The starting design was a 91-residue minibinder set against a phosphoesterase from Oscillospiraceae incertae sedis. Its first helix lay across a sheet of the target, while a strand near its C-terminus paired with one of the target's strands. Binding was judged only by prediction, so every structure and outcome here was computed rather than measured.

Target sequence: MDTFRIVVISDTHKDFLSLRKIAERHMQNADLFIHLGDLEEDVKKLKALYPNLPVRQVRGNCDFGSKLKTVDTVEVGGVKIFFCHGHTMMVGSGTGLLEQAAREAGCKIALFGHTHVSCCRYQEGLYVMNPGSPAQPRDGRRSYGIIDITPSGTLPYVVKLDP

Starting binder sequence: RRHYANYSIELIAHTAPRLIATHGTEDTERVARAYRRFRKALKRIRSRSGGDDDDDDDVEVSDEDMAELIEALEELGRELGVELEFEVEER

Predicted structure:
Amino acid sequence: MDTFRIVVISDTHKDFLSLRKIAERHMQNADLFIHLGDLEEDVKKLKALYPNLPVRQVRGNCDFGSKLKTVDTVEVGGVKIFFCHGHTMMVGSGTGLLEQAAREAGCKIALFGHTHVSCCRYQEGLYVMNPGSPAQPRDGRRSYGIIDITPSGTLPYVVKLDP
Amino acid sequence: RRHYANYSIELIAHTAPRLIATHGTEDTERVARAYRRFRKALKRIRSRSGGDDDDDDDVEVSDEDMAELIEALEELGRELGVELEFEVEER
Repeated sequence: MDTFRIVVISDTHKDFLSLRKIAERHMQNADLFIHLGDLEEDVKKLKALYPNLPVRQVRGNCDFGSKLKTVDTVEVGGVKIFFCHGHTMMVGSGTGLLEQAAREAGCKIALFGHTHVSCCRYQEGLYVMNPGSPAQPRDGRRSYGIIDITPSGTLPYVVKLDP
Repeated sequence: RRHYANYSIELIAHTAPRLIATHGTEDTERVARAYRRFRKALKRIRSRSGGDDDDDDDVEVSDEDMAELIEALEELGRELGVELEFEVEER
């Protein structure tokens, strides 16, 4: 049974250097990067440096004119993951709509961004994680997320960048 | 009251070395000390759980024991610059 790693990043807001440092730290052992939006252009720059980096993306509220989906899913290591930026799910007022959509899609993990505030919780069989922002945190600490999917279980967690 | 039913001793035990391998850098003494504390906590919990029970694989771990182990893992994470956020269902 293999172990899979997903790196989750959101709300990079033109801070390409922070995005690049996270990608370079993990690209040798991560199976997937998920960028939750704000801004798609940061990921375009990343892909220009690392064209083979496995990246999935969704559109954020500041991604004007983007053709990216606002919601998407991916399955890794038998675990189905629902991800969105969250602006269309009103996550600033609570995560109930996000959680309902994720459960209806059969997902075990729901990812969102938008608020620039990290969180990670487990509720009734569903992990809910916001990786925060490595660029413009509103909770005082820059951050991103990691999801490890292992034979022993699934562990999402937030990595704080400013000790 | 918090309940950690979604986590197992095995998941937490395998997580600690994975954190070190992923996030560890040149800071070895503080990390090594935190890892030793984690291993001592794990050993105590395994001894309490298996010492007077039969040898089946479904050893029950109390919520208090799991919370102790998660706290030790969180301390290790902090030495590595990783903030683990564990939230569980309220009963």

Along the binder's helix, Leu11, Thr15 and Leu19 rested on the target's Gly153, Leu155 and Tyr157, respectively. In the binder's strand, Glu83 formed a backbone hydrogen bond with the target's Val158 and a salt bridge with its Arg141. Each mutant carried one edit and was compared with the template, the best design up to that point.

With L11V, the binder was predicted to bind the target less readily. Leu11, in the helix, had packed against the target's Ser152 and Gly153, whereas valine only grazed them, and the binder's Phe86 also lost its contact with the target's Leu155. Valine is one carbon shorter and probably could not reach the surface left open by the glycine.

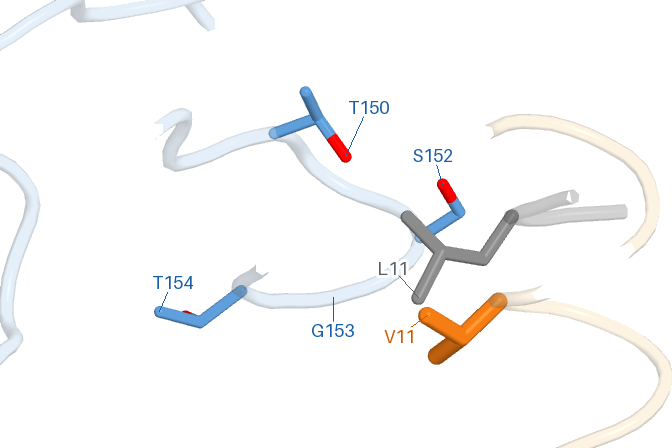
L11V near the target's Ser152 and Gly153, with the old side chain in gray, the new one in orange and target residues in blue. Here and below, any dashes link polar atoms that lie close in one sampled model; the text follows the consensus of the predictions, so the two can differ.

Carrying E89D, the binder was expected to bind about as well as the template. Glu89, in the C-terminal loop, had brushed the target's Tyr122, Glu124 and Gly125. The shorter aspartate kept the charge and settled against Tyr122, but brought no clear advantage, and the edit was not retained.

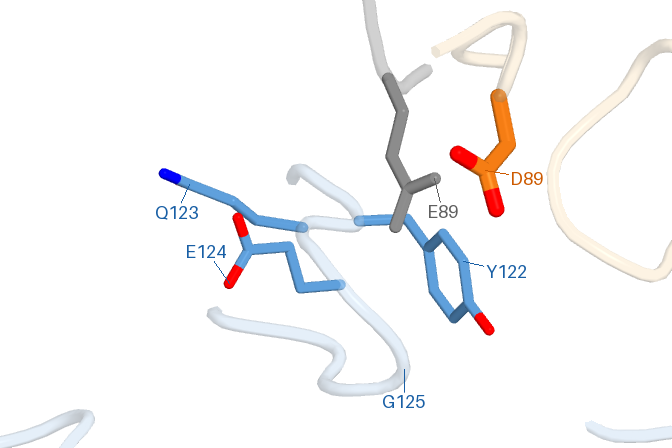
E89D beside the target's Tyr122, Glu124 and Gly125.

For H23F, modelling gave improved binding. His23, in the helix, had hydrogen-bonded to the target's Tyr157 and packed on Val159. Phenylalanine gave up the hydrogen bond but kept the Val159 contact and reached Arg25 and His26 on a target helix. A larger, nonpolar ring can cover both valine and the carbon-rich parts of polar side chains, which apparently outweighed the lost bond. This mutant became the template.

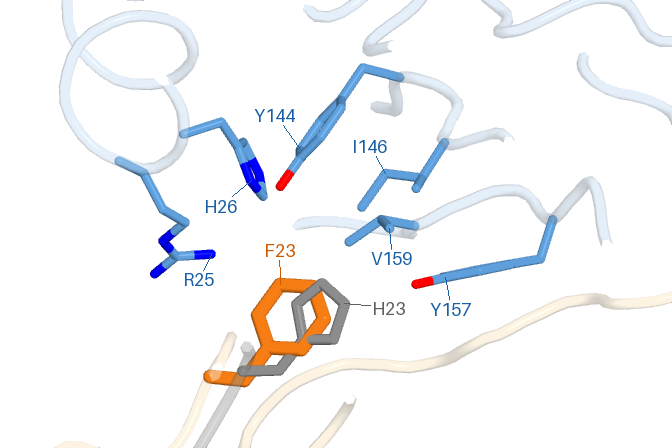
H23F among the target's Arg25, His26, Tyr157 and Val159.

The T22L mutant had lower predicted affinity. At the neighboring helical position, Thr22 had hydrogen-bonded to the target's Arg5. Leucine, which has no hydroxyl, packed on the target's His26 instead. The loss of the bond may explain the decline, which came even though the binder's Glu85 gained a salt bridge with the target's Lys160.

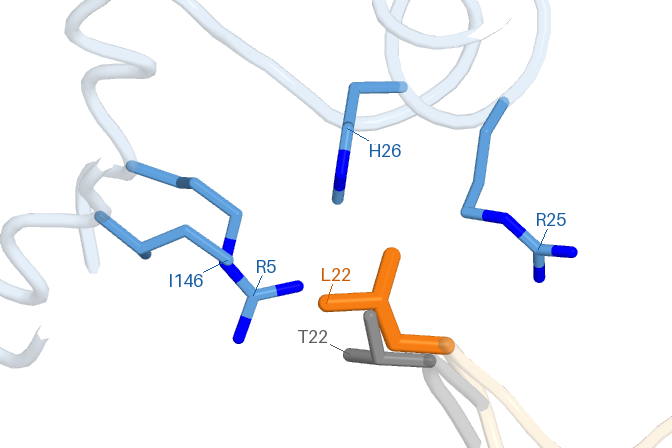
T22L near the target's Arg5 and His26.

H14Y left the binder less ready to bind in the prediction. In the template, the helical His14 made only glancing contact with the target's Ser152, while tyrosine extended to Thr3 and Thr150. Some hydrogen bonds appeared elsewhere, but the binder's Arg18 lost the salt bridge it now made with the target's Asp148, and Phe23 left the target's His26. The bigger ring seemed to gain its contacts at its neighbors' expense.

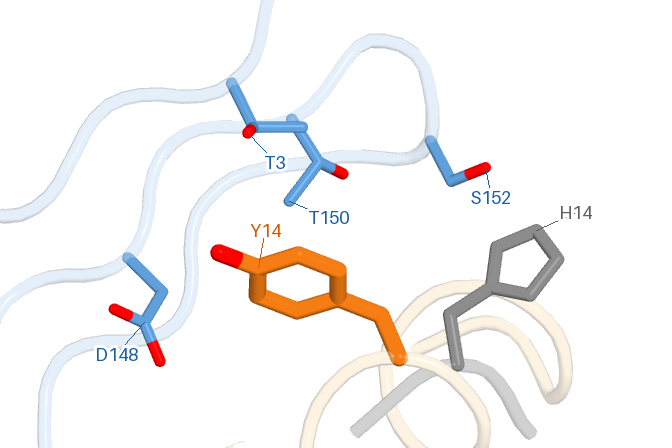
H14Y with the target's Thr3, Asp148, Thr150 and Ser152.

Bearing L11I, the binder was computed to bind far worse than the template. Leu11 had fitted against the target's Ser152, Gly153 and Leu155, but the mutant could not be placed with confidence, so its contacts were unknown. Isoleucine, like valine, branches next to the backbone and is less comfortable in a helix than leucine. Together, the two mutants suggested that shape mattered here as well as length.

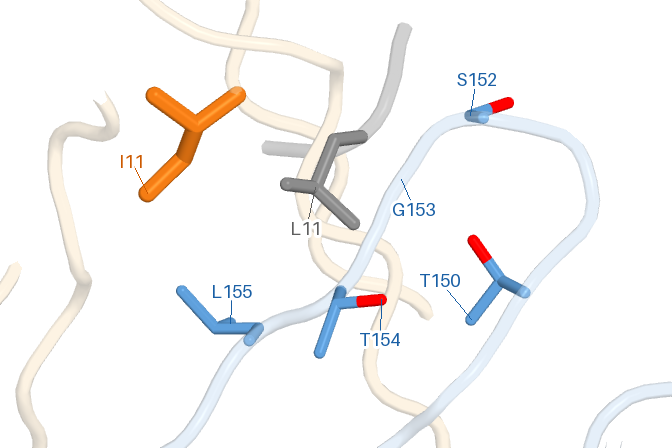
L11I laid onto the earlier design's pose, beside the target's Ser152, Gly153 and Leu155.

The calculation for L84K indicated impaired binding. Leu84, in the binder's strand, had packed on the target's Tyr157, and lysine did the same. The contacts therefore did not explain the result, although a charged, flexible chain is generally a poorer cover for an aromatic ring.

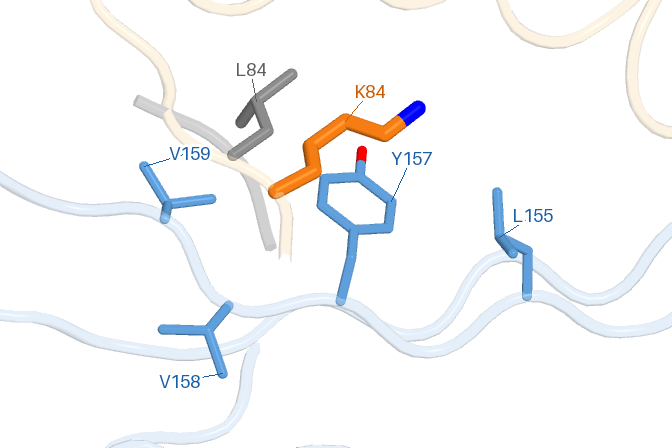
L84K beside the target's Leu155, Tyr157 and Val159.

R18F was predicted to lower affinity. Arg18, in the helix, had formed its salt bridge with the target's Asp148 while lying close to the like-charged Arg5. Phenylalanine removed the repulsion and packed on Arg5, but forfeited the salt bridge, and Phe23 again lost the target's His26. Extra packing by the binder's Leu11 and Ile12 evidently did not compensate.

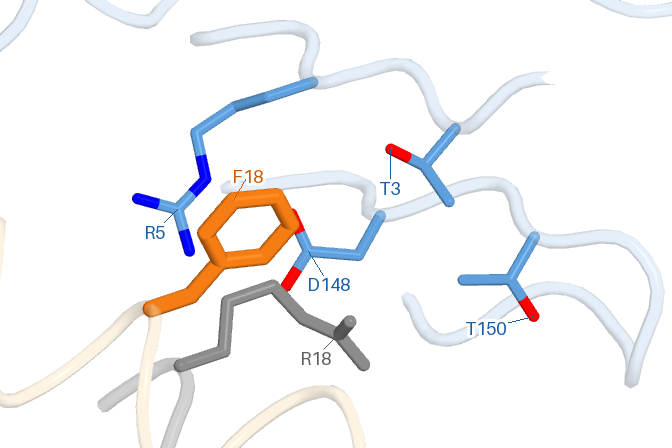
R18F near the target's Arg5 and Asp148.

With R18Y, the binder was expected to bind much less readily. Tyrosine likewise traded the Asp148 salt bridge for packing on the target's Arg5, and its hydroxyl supplied no replacement bond. The contacts did not reveal why it fared so much worse than phenylalanine.

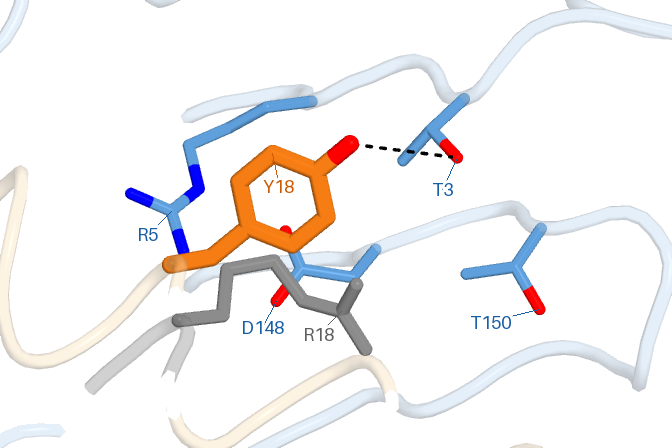
R18Y with the target's Thr3, Arg5, Asp148 and Thr150.

Carrying L19R, the binder was modelled as binding far worse than the template. Leu19 had packed from the helix onto the target's Tyr157. Arginine found no consistent partner, and the binder adopted a different pose. A long, charged side chain was probably hard to accommodate in this largely nonpolar part of the interface.

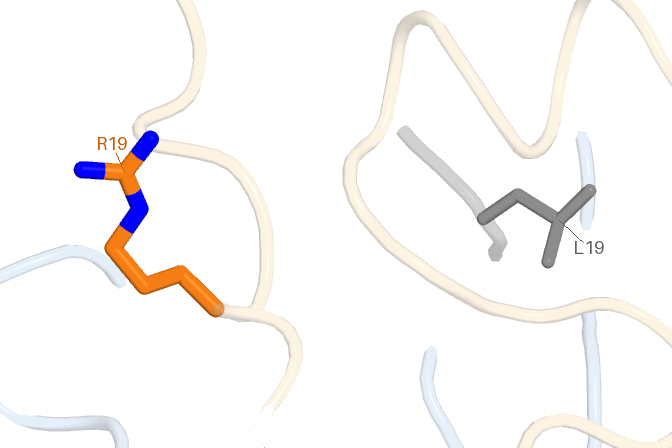
L19R with the old binder laid onto the new pose, where no target residue is close enough to be drawn.

For F86Y, the computed result was weaker binding. Phe86, just past the binder's strand, had rested on the target's Leu155. Tyrosine lost that contact and only skimmed Cys120 and Pro156. Its hydroxyl, which needs room and a polar partner, may have pushed the ring away from the leucine.

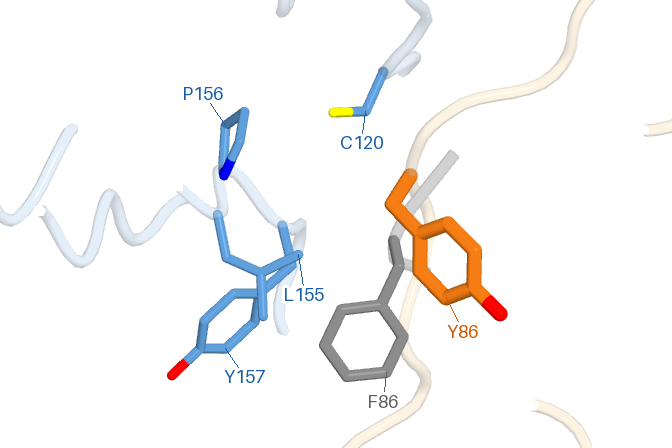
F86Y near the target's Cys120, Leu155 and Pro156.

The R18K mutant showed reduced affinity in the prediction. Lysine preserved the positive charge but lay only loosely near the target's Asp148 and Arg5, without the salt bridge, and Phe23 lost its contact with the target's His26. All three replacements of Arg18 had thus lost the bridge, suggesting that it depended on arginine's reach and broad guanidinium group.

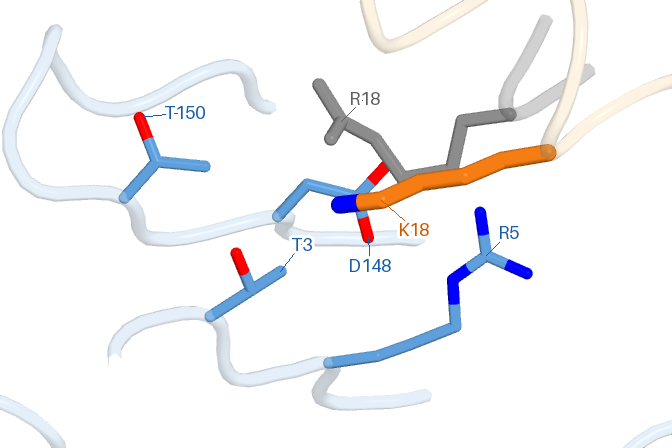
R18K beside the target's Arg5 and Asp148.

With N6H, the binder was predicted to bind much as before. Asn6, in the N-terminal loop, had packed on the target's Tyr122, and histidine touched Tyr127 as well. The added ring contact made no evident difference, and the template was unchanged.

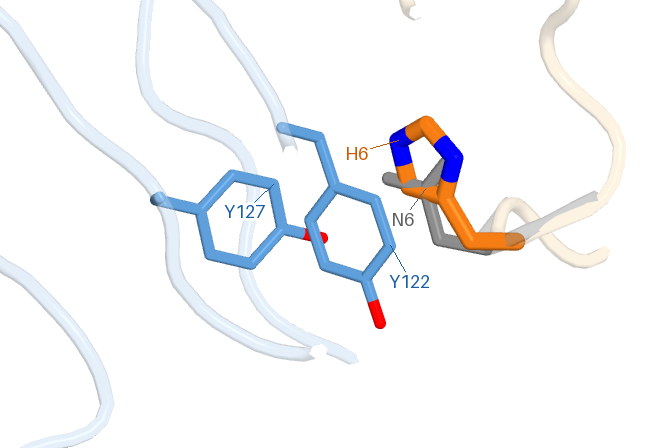
N6H next to the target's Tyr122 and Tyr127.

Bearing T15F, the binder was expected to bind worse than the template. The helical Thr15 had packed on the target's Leu155, while phenylalanine spanned Leu155 and Tyr157. However, the binder's Leu19 lost its own contact with Tyr157, and Ser8 lost a hydrogen bond to the backbone of the target's Ser152. The bulky ring may have propped the helix away from the sheet.

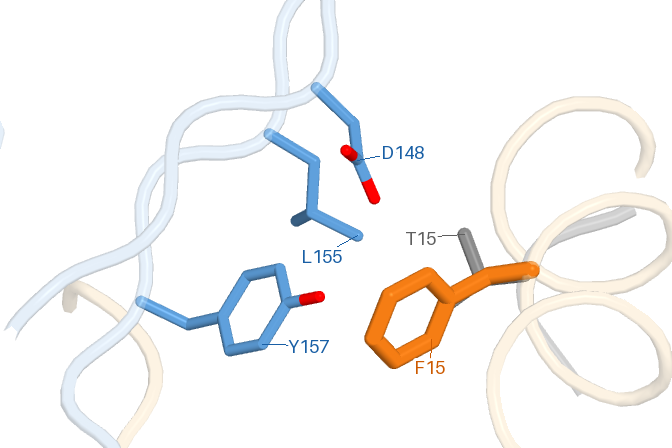
T15F against the target's Leu155 and Tyr157.

Modelling of E87A gave greatly improved binding. Glu87, in the loop after the strand, had packed on the target's Arg121 without forming a salt bridge. Alanine nestled against Cys120, Arg121 and Tyr127. The binder's Val88 gained a backbone hydrogen bond with the target's Tyr122, Glu85 gained a salt bridge with Lys160, and Ala5 replaced Asn6 against Tyr122. Removing a long, charged side chain probably let the two backbones approach closely enough to pair. This edit was kept.

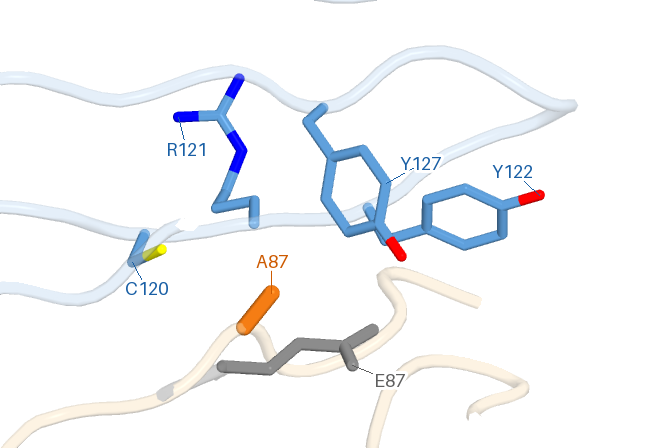
E87A among the target's Cys120, Arg121, Tyr122 and Tyr127.

The best design overall was H23F/E87A, which had a confidently modelled interface and was predicted to bind far better than the starting design.

Final binder sequence: RRHYANYSIELIAHTAPRLIATFGTEDTERVARAYRRFRKALKRIRSRSGGDDDDDDDVEVSDEDMAELIEALEELGRELGVELEFAVEER

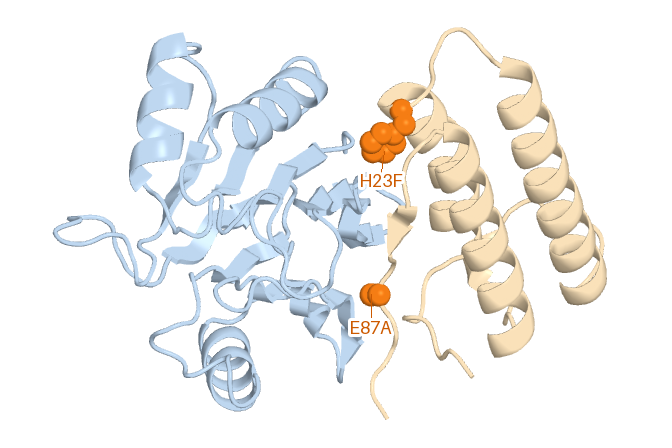
The final complex, with the target in pale blue, the binder in pale orange and the side chains that differ from the start as orange spheres.

For this target, the predictions favored nonpolar cover over its Leu155, Tyr157 and Val159, supplied by the binder's Leu11, Leu19, Phe23, Leu84 and Phe86, with a compact threonine at position 15. They also favored backbone pairing along the target's Val158 to Lys160 and Cys120 to Tyr122, helped by a small side chain at binder position 87. Among polar contacts, the binder's Thr22 bonded to the target's Arg5, and its Glu83, Glu85 and Glu90 met Arg141, Lys160 and Arg121, respectively. Arginine was preferred at binder position 18, although its salt bridge was not evident in the final model, while positions 6 and 89 tolerated the modest edits tried. The predictions disfavored branching next to the backbone at binder position 11, large rings at 14, 15 and 18, positive charge at 19 and 84, loss of the hydroxyl at 22 and addition of one at 86.